Researcher: How does a small helical binder grip a surface where alanines and prolines offer only small nonpolar side chains, with charged arginines among them? The target is a TetR family transcriptional regulator from Actinomycetes.

Its sequence is: MTETRRSGAETRERILAVAREHFARQGYDRTTIRAIASEAQIDPSMVMRYFGSKEELFTSAASIDLALPDLTAVPVDEVGRTMVTHFVRMWDSDGTLMALLRRAASDAGAAEQMRSMFAAQVARAVAPVCPDPSQVPRRAALAASQLLGIALSRYVLVLPPIVDMTPEEIVDWVAPTVQRYLTAPE

The starting minibinder, 67 residues long, is: SEESRRMEAELESLLEQLAEAVEAGDKAEGDRVVQALYKLFMAAPESEIEIPERILEAFWSYHKATQ

The two are predicted to dock like this:
């Protein structure tokens, strides 16, 4: 029983990693369970067993957990620093988000994944610290634009001044700007 | 799921109410509906990806309509 020699959680994560790459590269319509299974070195029927359908696999693969901190649990004047610190650490430790960012410039499916992630995770994480609900879209988008701009400059464009800064320096320079976006009066 | 369908039905109803409040120029009702949408926005499970996006769009549309 070859599949009983691996944990189900390990196998599931391997399938998800492959699926994320395929969906980001070529979108929902052009991705097949068979191609994912072949690259993950697993029988297509097992992919279906773990996820149920291509649609469910896409939903799971598109759902990247940013693991954002609970901003209501920190002093309000520290939320900007908390957010920037989290993203800088995440960018350094996980290439998946950057792979999606690179694809989003030319792939509507990847761009849609980023917008959905923004609404479901980023906007909801910052909503409690914004002055009112109608301000959430703009403030969250401004904060995200700053963070995406730093990520693009550092990891895609490789701009020497941004690459030469330490993570701590990036946080020190960017945190006040993000703090203003999230919490300043209207 | 049944919870997801219930949330989607609630969302559709709130979006209709918001549109009606905006058309009527009823700021008090619009603000009330926005607060109801905010509760739904925060309550949606992380697996539900369409509901937060639709609510965020409604917040922005309401912001523009009330400038």

Modeller: Every structure and binding effect discussed here is computed, and none is measured. The binder meets the target mainly through its second and third helices.

Researcher: What happens with methionine in place of Phe59 and aspartate in place of Trp60, on the binder's third helix?

Modeller: This mutant is predicted to bind worse. Both original rings lie against target Pro137, with Phe59 also reaching Pro133 and Trp60 reaching Arg138. The mutant cannot be placed reliably, so its contacts are unknown.

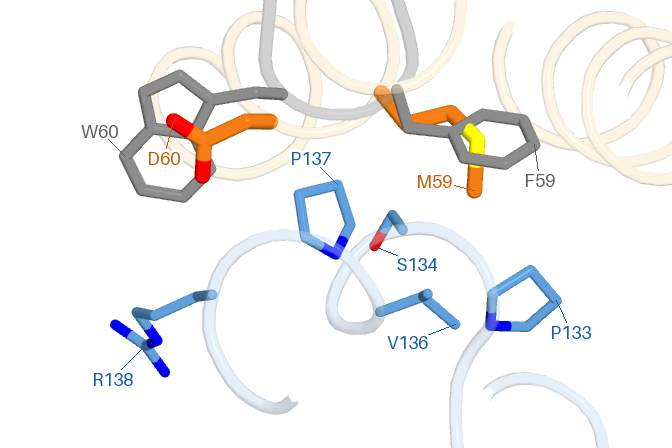
Methionine in place of Phe59 and aspartate in place of Trp60, with old side chains gray, new ones orange, and target residues including Pro133, Pro137 and Arg138 blue. Here and below, any dashes link polar atoms that lie close in one sampled model; the text goes by what most predictions agree on, which may be fewer bonds.

Researcher: And aspartate in place of Glu53 with methionine in place of His63, on the same helix?

Modeller: The pair is expected to reduce affinity. Glu53 hydrogen-bonds to target Ser116 and touches Ala119, while His63 rests on target Ser134. With no trustworthy bound arrangement for the mutant, the cause stays open.

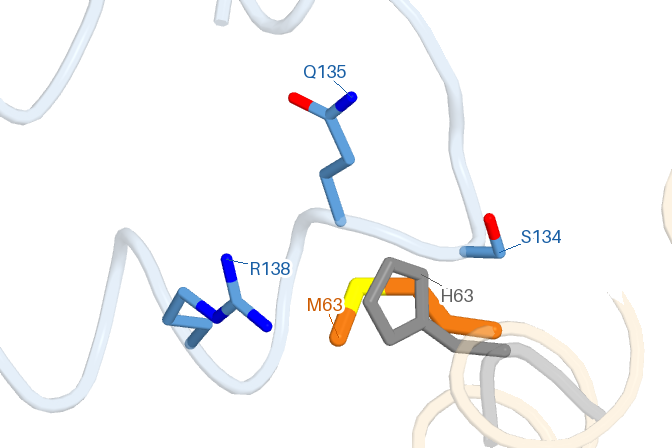
Methionine in place of His63, beside target Ser134, Gln135 and Arg138.

Researcher: What about methionine in place of Glu53 with aspartate in place of Trp60?

Modeller: That is predicted to bind better, and becomes the current lead. Met53 gives up the hydrogen bond and only grazes target Arg115, Ser116 and Ala119. Asp60 keeps target Pro137 but loses Arg138. Elsewhere, binder Phe59 gains target Ser134, His63 gains Gln135, and Pro52 loses Ala120. The helix may settle more favorably, though neither mutation can take sole credit.

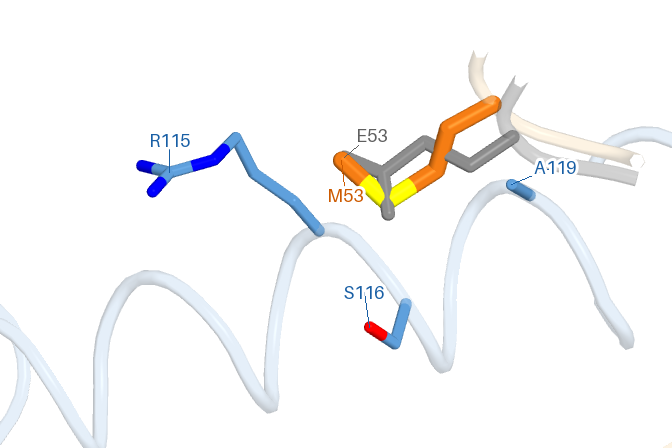
Methionine in place of Glu53, beside target Arg115, Ser116 and Ala119.

Researcher: On that lead, what of serine in place of Gln35, in the second helix, and phenylalanine in place of Leu56, in the third?

Modeller: Predicted binding is far worse. Gln35 only brushes target Pro133, but Leu56 nestles among target Phe118, Ala119, Ala123 and Pro137. A rigid ring may not fit there, although the mutant's placement is too uncertain to show it.

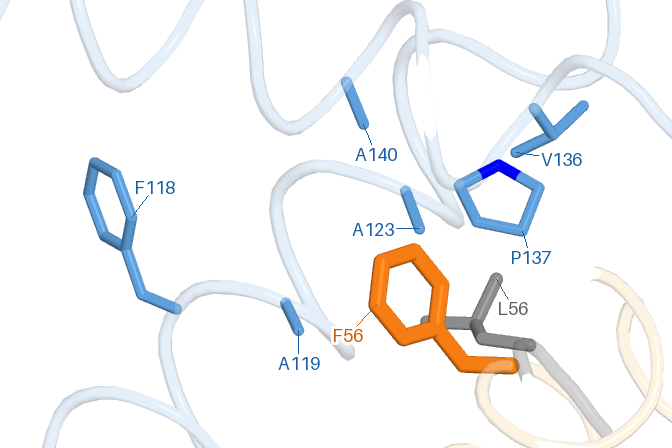
Phenylalanine in place of Leu56, with target Phe118, Ala119, Ala123 and Pro137.

Researcher: How about tyrosine in place of Gln35 and tryptophan in place of Tyr62?

Modeller: These are expected to reduce affinity. Both sit at the interface's edge. Tyr35 finds no lasting contact, and Trp62 skims target Ser134 just as tyrosine does. The extra bulk adds no packing, and binder Val34 loses target Pro133.

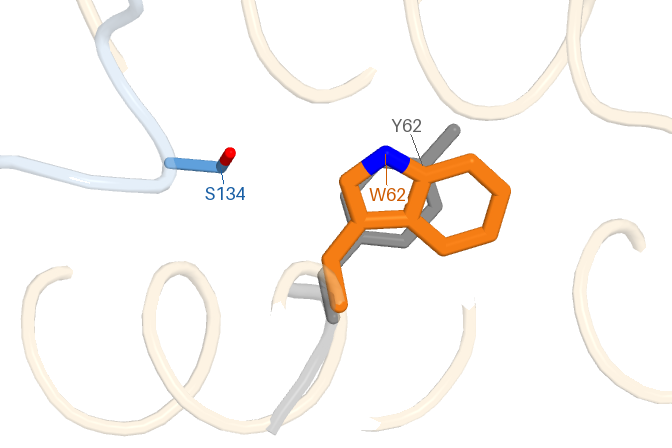
Tryptophan in place of Tyr62, near target Ser134.

Researcher: And leucine in place of Phe41, on the second helix, with isoleucine in place of Phe59?

Modeller: This mutant is predicted to bind far worse. Phe41 covers target Ala123 and Arg124, and its backbone hydrogen-bonds to that arginine. Phe59 spans target Pro133, Ser134 and Pro137. Smaller, branched side chains might cover these patches poorly, but there is no dependable mutant complex to inspect.

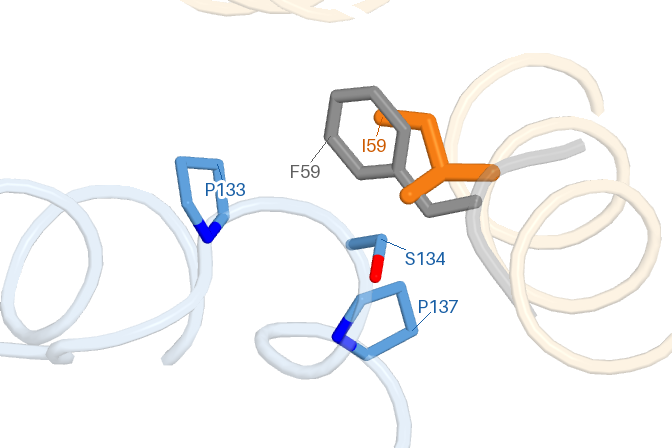
Isoleucine in place of Phe59, with target Pro133, Ser134 and Pro137.

Researcher: What about leucine in place of Tyr38, on the second helix, and aspartate in place of Glu50, on the third?

Modeller: Expected affinity is about the same, so the current lead stays. Leu38 keeps tyrosine's contact with target Pro133 but loses Ala127. Binder Phe41 picks up that alanine, and the Met42 backbone gains a hydrogen bond to target Arg124, perhaps compensating. Neither acid at position 50 steadily engages the target.

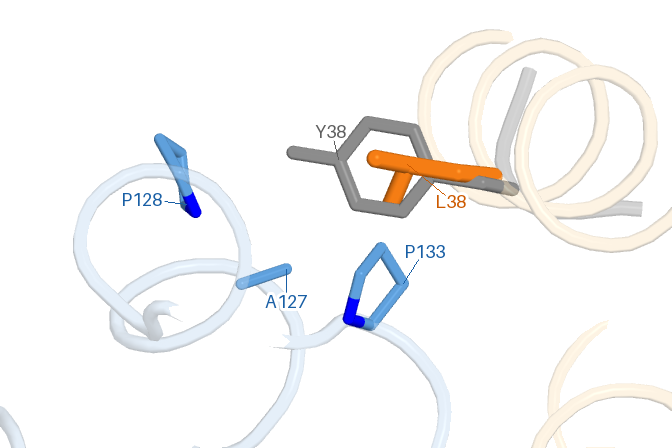
Leucine in place of Tyr38, near target Ala127, Pro128 and Pro133.

Researcher: And tryptophan in place of Val34, on the second helix, with alanine in place of Phe59?

Modeller: Together they are expected to reduce affinity sharply. Both original residues touch target Pro133. Tryptophan may crowd it while alanine leaves target Ser134 and Pro137 uncovered, but how the mutant would sit is unresolved.

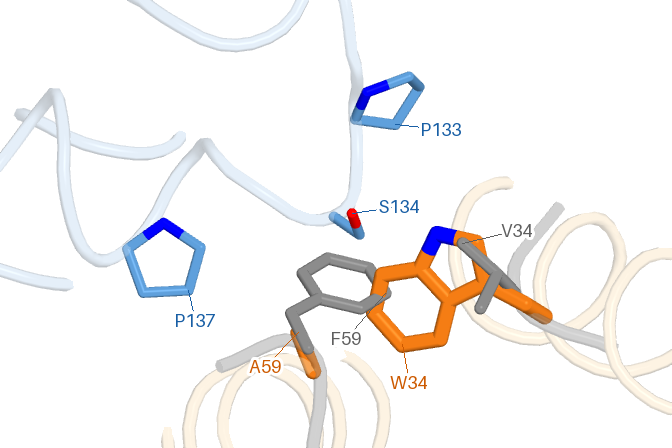
Alanine in place of Phe59 and tryptophan in place of Val34, with target Pro133, Ser134 and Pro137.

Researcher: What about leucine in place of Pro52 and methionine in place of Phe59, both on the third helix?

Modeller: This mutant is predicted to bind far better and becomes the current lead. Pro52 touches target Ala119, whereas Leu52 reaches Ala120. Met59 keeps both target prolines and trades Ser134 for the nonpolar Val136. Binder Val34 gains target Ser134, while Met42 loses its packing against Arg124. Leucine restores a backbone NH and may steady the helix, and flexible methionine may follow the surface closely.

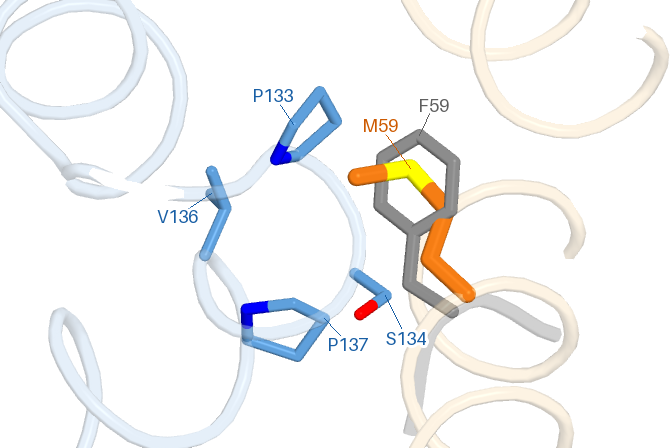
Methionine in place of Phe59, with target Pro133, Ser134, Val136 and Pro137.

Researcher: From there, what of phenylalanine in place of Met59, with histidine in place of Lys64 near the helix's end?

Modeller: Predicted binding hardly changes, and the lead is kept. Phe59 swaps target Val136 back for Ser134, which binder Val34 loses. His64 lacks lysine's faint contact with target Arg138. This suggests that Leu52 matters more than Met59 in the preceding gain, although the histidine mutation clouds the comparison.

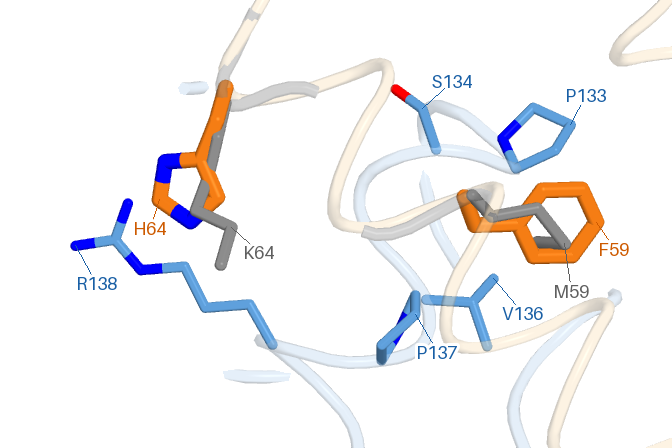
Phenylalanine in place of Met59 and histidine in place of Lys64, with target Pro133, Val136, Pro137 and Arg138.

Researcher: And histidine in place of Gln35 with valine in place of Ile55?

Modeller: Affinity is expected to stay much the same, and neither is carried forward. Position 35 loses only a glancing touch on target Pro133, and position 55, on the third helix, has no persistent target contact either way.

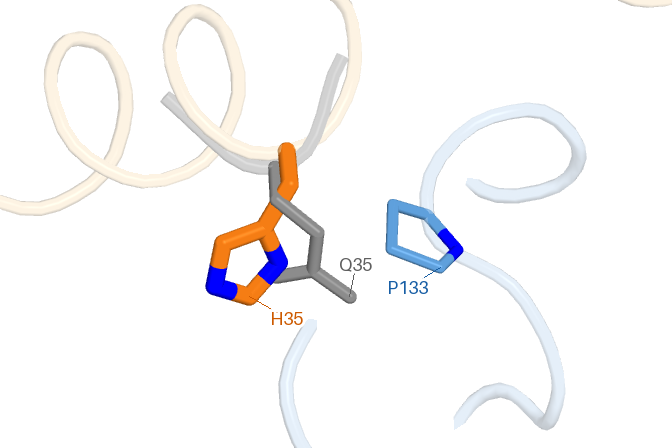
Histidine in place of Gln35, near target Pro133.

Researcher: How about aspartate in place of Met42, on the second helix, with phenylalanine in place of Met59?

Modeller: That is predicted to bind worse. Asp42 keeps the backbone hydrogen bond to target Arg124 but loses methionine's contact with Pro128. Phe59 again trades target Val136 for Ser134, which binder Val34 loses. Since phenylalanine appears tolerated alongside His64, uncovering Pro128 is the likelier cause.

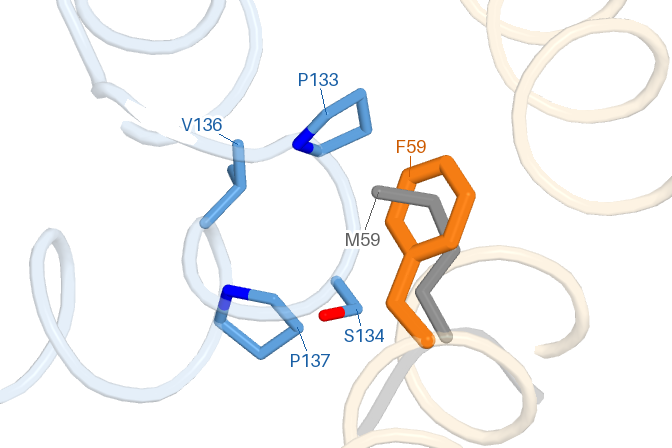
Phenylalanine in place of Met59, with target Pro133, Ser134, Val136 and Pro137.

Researcher: What of glutamate in place of Met42, with glutamine in place of Glu46 in the adjoining loop?

Modeller: A large drop in affinity is expected. Glu42 also keeps the backbone bond and loses target Pro128. Gln46 still grazes target Gln121 and Arg124, but no longer Ala120, and binder His63 loses a hydrogen bond to target Glu186. An acid at position 42 seems a poor substitute for nonpolar packing, even near an arginine, though the loop mutation may contribute.

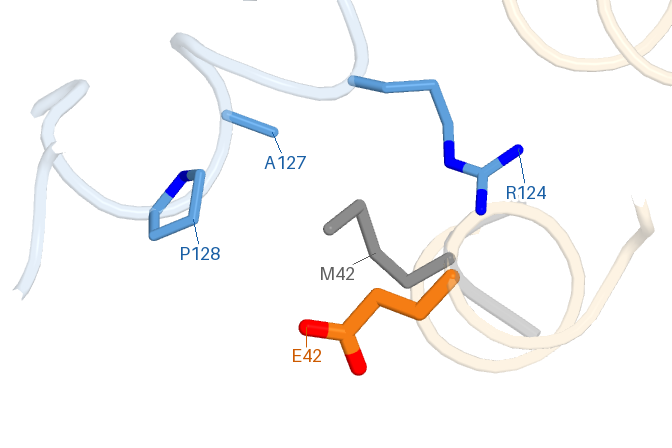
Glutamate in place of Met42, beside target Arg124, Ala127 and Pro128.

Researcher: And arginine in place of both Met53 and Asp60?

Modeller: The mutant is predicted to bind far worse. In the current lead, Met53 lies against target Arg115 and Ala119. Arg53 instead forms a salt bridge with target Glu112 and hydrogen-bonds to its backbone and to Ser116, but approaches the positive Arg115. Arg60 retains target Pro137. Binder Val34 loses target Pro133 and Ser134, and His63 shifts its hydrogen bond from Glu186 to Ser134. Repulsion and lost packing plausibly outweigh the new bonds.

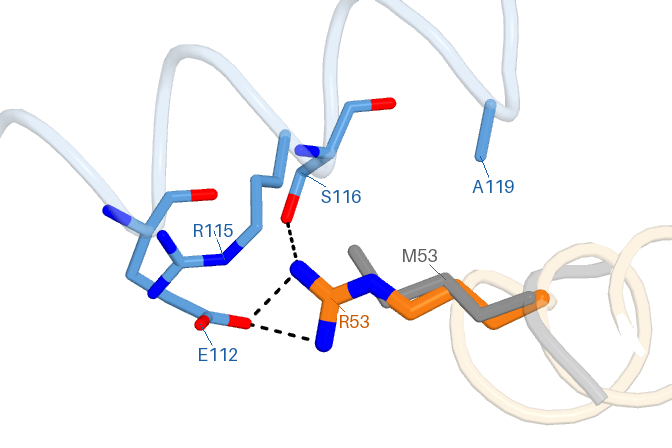
Arginine in place of Met53, with target Glu112, Arg115, Ser116 and Ala119.

Researcher: What about phenylalanine in place of Tyr38, with tyrosine in place of Ile49 early in the third helix?

Modeller: They are expected to reduce affinity. Position 38 still touches target Ala127 and Pro133, and position 49 still touches target Ser116, so those contacts don't explain it. Binder Glu50 now approaches target Glu112, possibly adding repulsion.

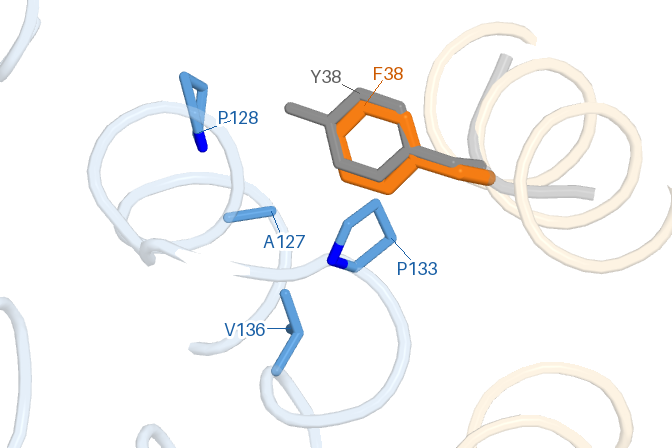
Phenylalanine in place of Tyr38, with target Ala127, Pro128, Pro133 and Val136.

Researcher: Which design comes out best overall?

Modeller: The one with leucine in place of Pro52, methionine in place of both Glu53 and Phe59, and aspartate in place of Trp60. It is predicted to bind far better than the starting design, with a confidently modelled interface.

Its sequence is: SEESRRMEAELESLLEQLAEAVEAGDKAEGDRVVQALYKLFMAAPESEIEILMRILEAMDSYHKATQ

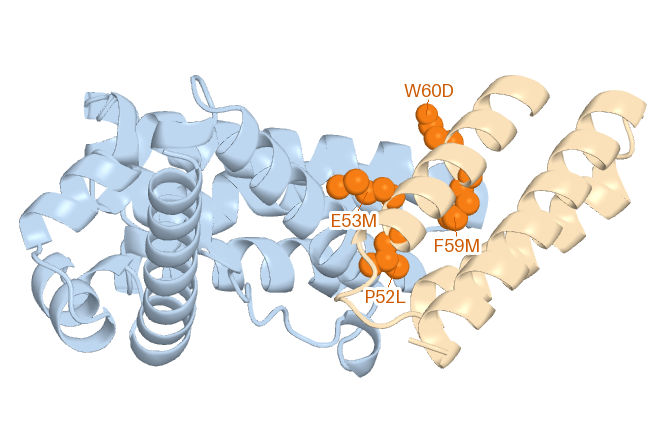
The whole final complex, with the target pale blue, the binder pale orange, and side chains that differ from the start as orange spheres.

Researcher: So what does this target want from a binder?

Modeller: The predictions favor fitted nonpolar coverage from two helices. On the binder's second helix, Val34, Tyr38, Phe41 and Met42 cover target Pro133, Ala127, Ala123 and Pro128, while the backbones of Met42 and loop residue Ala44 hold target Arg124. On the third, Leu52, Met53 and Leu56 supply nonpolar chains for target Ala119, Ala120 and Ala123. Methionine or phenylalanine at position 59 bridges target Pro133 and Pro137, position 60 needs no large ring, and His63 offers a polar partner for target Glu186.

Because the mutations come in pairs, individual preferences are inferences. Still, the predictions argue against acids at binder position 42, bulky rings at 34 or 56, shrinking 41 and 59 together, and arginines at 53 and 60, near the target's own.